# Fitting a minibinder to a bacterial O-methyltransferase

A tryptophan sits beside an arginine on a methionine-rich helix of the target, a bacterial O-methyltransferase. Together with neighboring strands, this helix forms a largely hydrophobic site with a charged rim.

Target sequence: MTPNLQAFLTELKQFGEENDRRAATRAEKMLNITADTGLMIWMMIRAMKPERILEIGTSNGYSTIWWADALTRSTEMLVTVERNPDKAAMARTNFERAGVSDKIDLVVGDAGTVLRNGDDEAWDLIFLDAERSEYLQYWPDLLRGLTKEGLLIVDNALDKAVELQPFRDAVERTVGVKLVLVPIGNGELFIQKDAP

The 83-residue minibinder approached this site with two helices.

Starting design: NEEDEENARYAYQLIRLLKPALAQSERALAALEAAGDDDDADEIRAGRENVRNMRELIRSIGRLILKRMAPEFRPGFRAFVYQ

All structures and binding outcomes here came from computation, not measurement. Each round tested one mutation on the working design, the best so far, and only predicted improvements were carried forward.

## The charged rim and the tryptophan

Round 1 suggested that, with Arg68→Tyr, the binder may well bind just as before. On binder helix 2, the arginine had touched target Lys49 and formed a salt bridge with Glu51, but lay near the similarly charged Arg73. Tyrosine found no lasting partner, so losing attraction and repulsion together may have evened out.

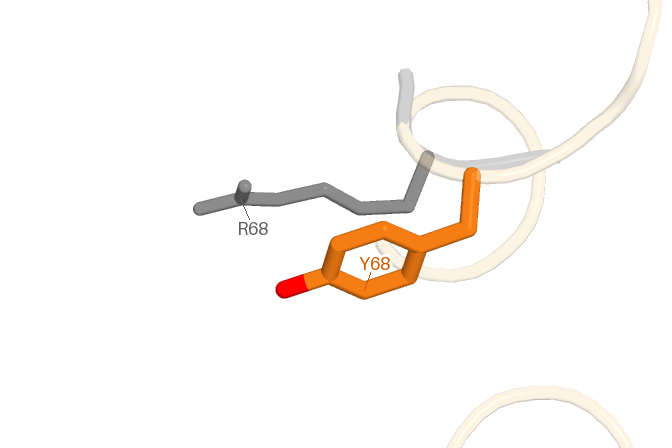
Arg68→Tyr, with the old binder overlaid on the new pose: old side chain gray, new orange, and target residues, otherwise blue, too distant to draw. Each close-up shows one of several predicted models, with close polar atoms joined by dashes; the text goes by what most predictions agree on, which may be fewer bonds.

For predicted binding, Tyr10→Phe in round 2 was neutral. Both rings, projecting from binder helix 1, rested against target Trp42 and Arg46, and phenylalanine also reached Ala47. The hydroxyl appeared dispensable.

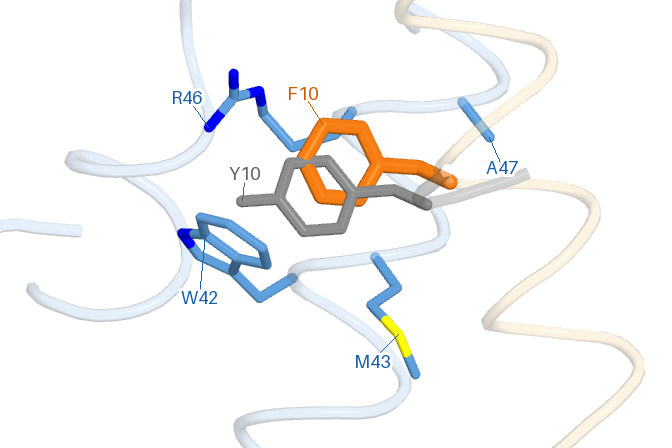
Tyr10→Phe beside target Trp42, Met43, Arg46 and Ala47.

Round 3 set Tyr10→Leu against the working design, and the variant was predicted to bind tighter. Leucine met the same target residues, Trp42 and Arg46. An aliphatic side chain can lie against an indole and an arginine's carbon stem, but the unchanged partners did not explain the gain. Leu10 was kept.

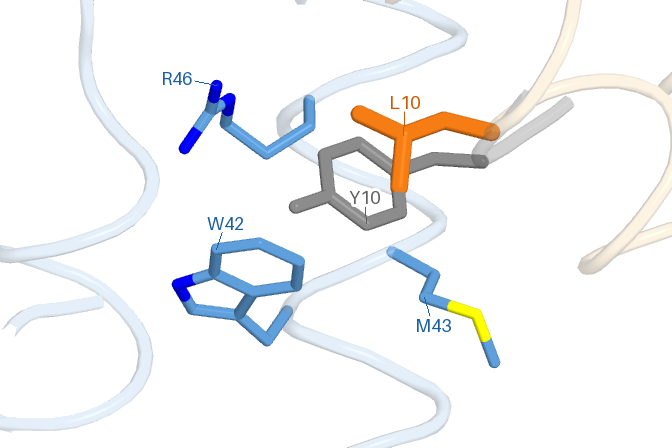
Tyr10→Leu beside target Trp42, Met43 and Arg46.

## The hydrophobic floor and the strand edge

Judged against the working design, Met54→Phe in round 4 conferred improved binding in the model. Both side chains, on binder helix 2, covered target Val180 and Val182, and the rigid ring plausibly fitted these valines better than flexible methionine. Elsewhere, binder Asn7 gained a hydrogen bond to target Lys49, and binder Gln13 and Ala21 reached target Met43 and Ile184, while some helix 2 contacts lapsed. Phe54 was kept.

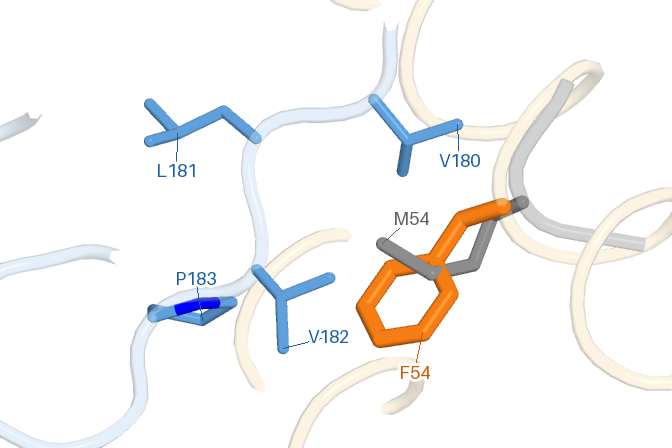
Met54→Phe over target Val180, Leu181, Val182 and Pro183.

After Leu14→Ile in round 5, modelled binding moved neither up nor down. Either isomer on binder helix 1 nestled against target Met43 and Met44, whose pliable side chains probably accommodated the different branching.

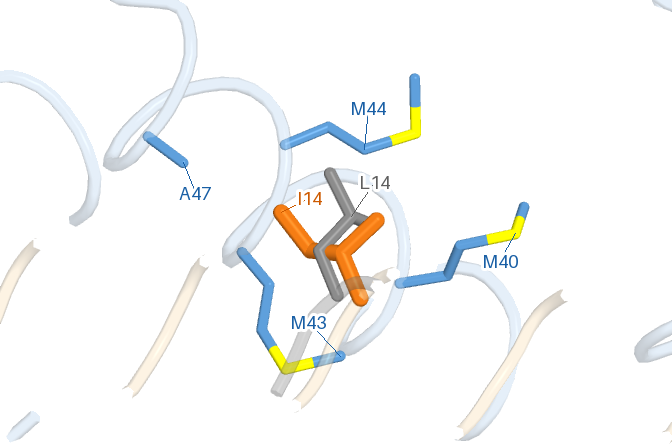
Leu14→Ile among target Met40, Met43, Met44 and Ala47.

Adding Asn53→Ala in round 6 was expected to make binding no different. The asparagine on binder helix 2 had hydrogen-bonded to the backbone of target Leu179, whereas alanine only grazed Leu179 and Val180. That bond may have been worth little more than the bonds to water it replaced.

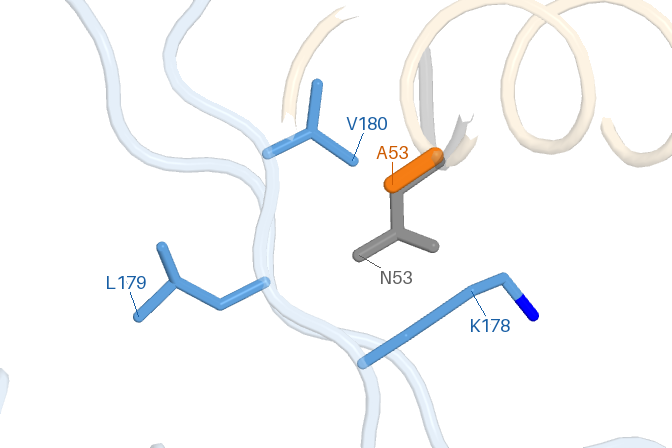
Asn53→Ala near target Lys178, Leu179 and Val180.

With Ala11→Gly, round 7 predicted that the binder would hold the target much as before. Both residues on binder helix 1 merely brushed target Ala47, so the methyl group seemed to contribute little.

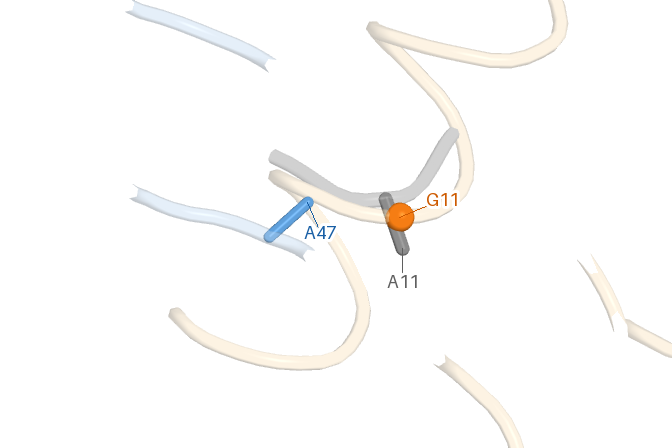
Ala11→Gly opposite target Ala47.

For computed binding, Asn50→Leu in round 8 was detrimental. The asparagine on binder helix 2 had lain against target Leu181 and hydrogen-bonded to its backbone. Leucine's side chain cannot make that bond and found no stable contact, and the helix 1 contacts gained in round 4 also disappeared. The amide may therefore have helped anchor the whole pose.

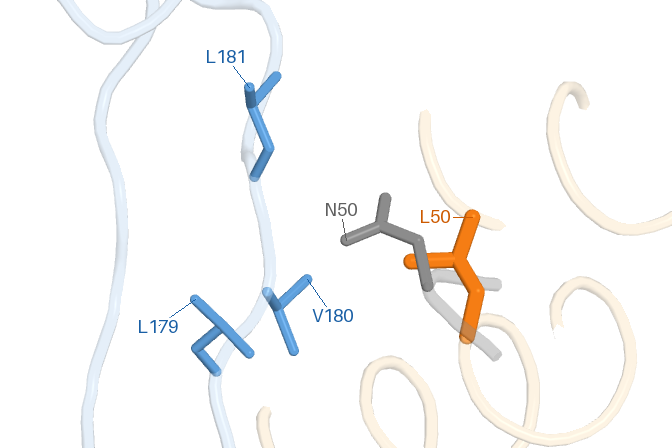
Asn50→Leu near target Leu179, Val180 and Leu181.

## The polar flank and the methionine-rich helix

Round 9 compared Ser60→Thr with the working design, and the two were predicted to bind alike. Serine on binder helix 2 had hydrogen-bonded to target Gln192, which threonine scarcely reached. A new salt bridge between binder Arg63 and target Glu149 may have compensated.

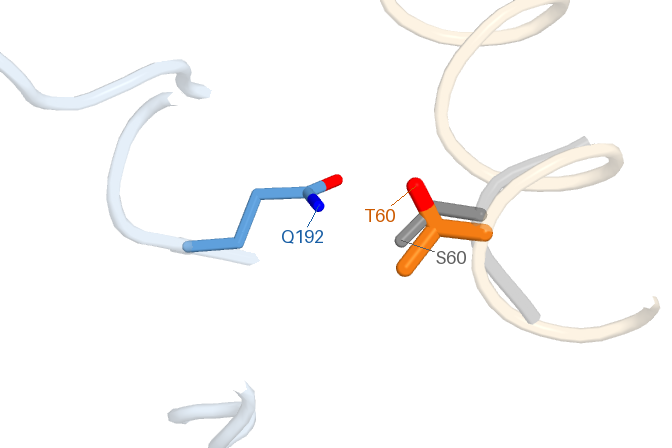
Ser60→Thr beside target Gln192.

Leu18→Phe in round 10 conferred no change in predicted binding. Leucine on binder helix 1 had only skimmed target Met40 and Ile184, while the ring engaged both, along with Met44, Val182 and Phe190. However, binder Leu10 and Gln13 parted from target Trp42 and Met43. Filling one space may have cost packing nearby.

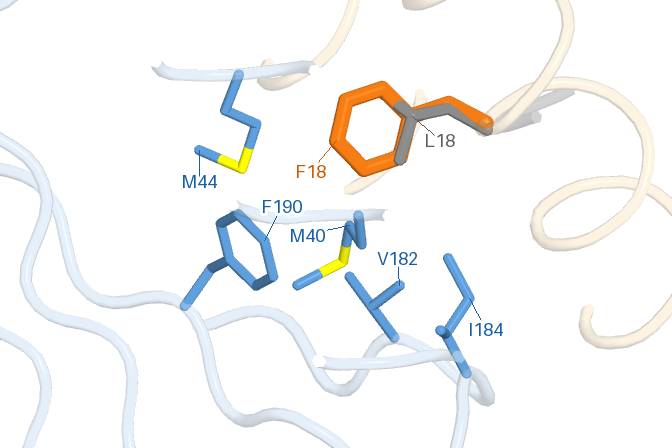
Leu18→Phe among target Met40, Met44, Val182, Ile184 and Phe190.

Per the model, binding after Leu10→Phe in round 11 neither rose nor fell. The ring retained target Trp42 and Arg46, and binder Leu14 picked up target Ala47 and Met48. Leucine's advantage over phenylalanine, implied by earlier rounds, was not evident with Phe54 present.

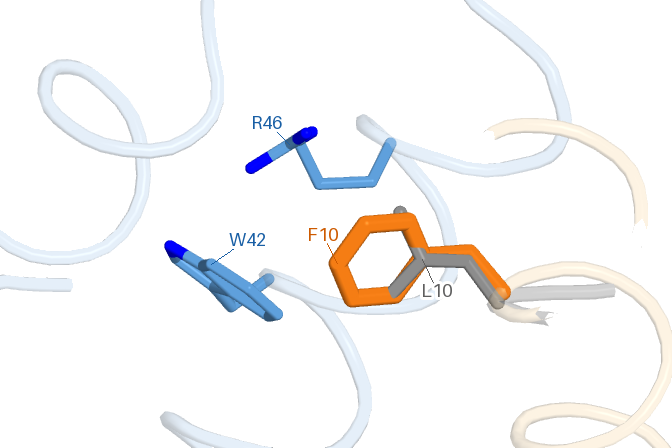
Leu10→Phe against target Trp42 and Arg46.

Introducing Ala11→Ile in round 12 was expected to weaken binding. Isoleucine pressed against target Ala47, but binder Leu10 lost target Trp42, binder Leu57 lost target Val180, and binder Ser60 lost its hydrogen bond to target Gln192. Since glycine had been tolerated, the added bulk probably nudged both helices out of place.

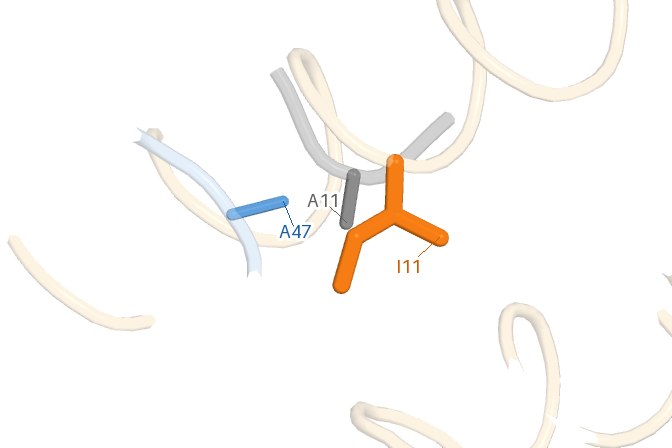
Ala11→Ile opposite target Ala47.

With Leu10→Gln in round 13, the binder was modelled as binding about as avidly as before. Glutamine kept target Arg46 but let go of Trp42, while binder Leu14 again reached target Ala47 and Met48, perhaps offsetting the loss.

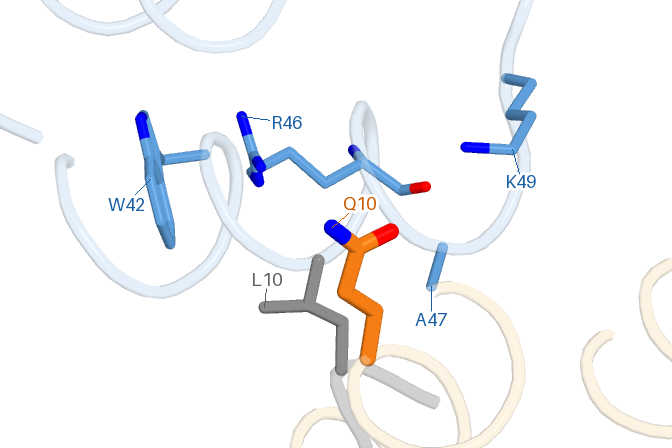
Leu10→Gln near target Trp42, Arg46, Ala47 and Lys49.

## The loop around target Glu149

Leu64→Met in round 14 was neutral for predicted binding. Both residues on binder helix 2 leaned on target Met48 and Glu149, suggesting that either medium-sized hydrophobic side chain could serve.

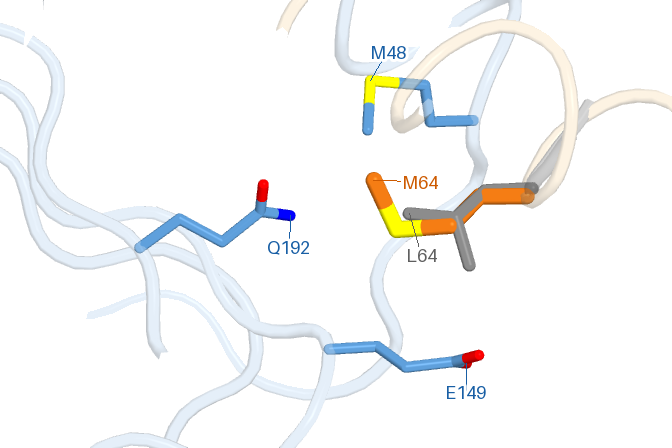
Leu64→Met beside target Met48, Glu149 and Gln192.

In round 15, the Ser60→His variant and the working design were computed to bind about equally. Histidine exchanged serine's hydrogen bond with target Gln192 for one with the backbone of Glu149, and lay against both residues. Binder helix 2 gained contacts with target Leu151 and Lys178 as helix 1 lost some with Lys49 and Met43, apparently an even trade.

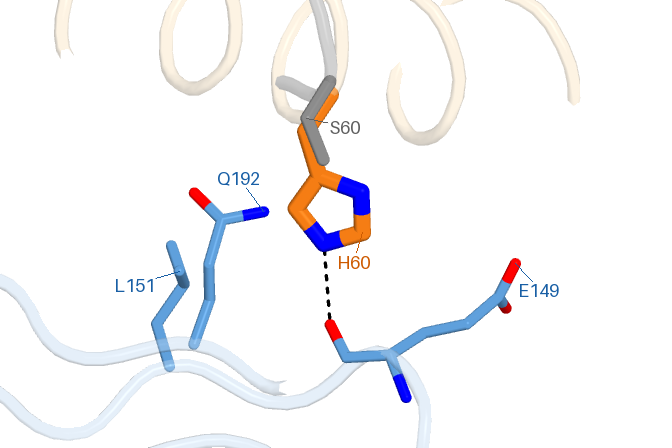
Ser60→His among target Glu149, Leu151 and Gln192.

## The interface as a whole

The best design carried Tyr10→Leu and Met54→Phe and was predicted to bind more tightly than the starting design, with a confidently modelled interface.

Final design: NEEDEENARLAYQLIRLLKPALAQSERALAALEAAGDDDDADEIRAGRENVRNFRELIRSIGRLILKRMAPEFRPGFRAFVYQ

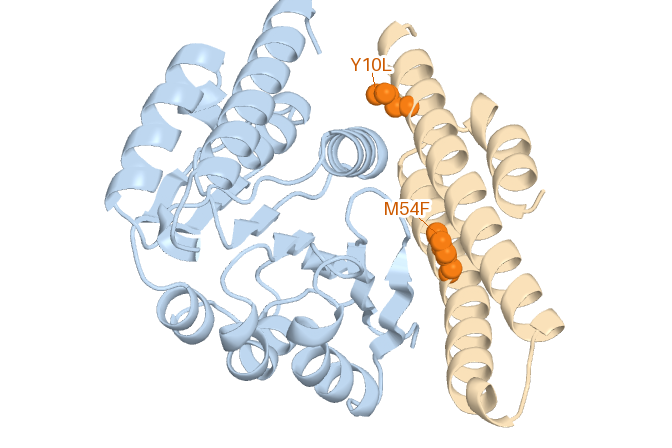
The final complex, with the target pale blue, the binder pale orange, and the side chains of binder Leu10 and Phe54 as orange spheres.

The predictions favored hydrophobic coverage of this site, supported by a polar anchor. On the binder, that meant phenylalanine at position 54 over the target's valines, asparagine at 50 for the backbone of target Leu181, and a small residue at 11 facing target Ala47. At binder position 10, beside target Trp42 and Arg46, leucine was preferred to tyrosine, although phenylalanine and glutamine later matched it.

Binder positions 14 and 64 accepted similar hydrophobic replacements, while 18, 53, 60 and 68 tolerated broader changes. Binder Leu17, Ala21, Leu57, Ile61 and Ile65 completed the nonpolar face but were never varied. The predictions argued against bulk at position 11, against trading the amide at 50 for a hydrophobic group, and against assuming that extra contacts mean tighter binding.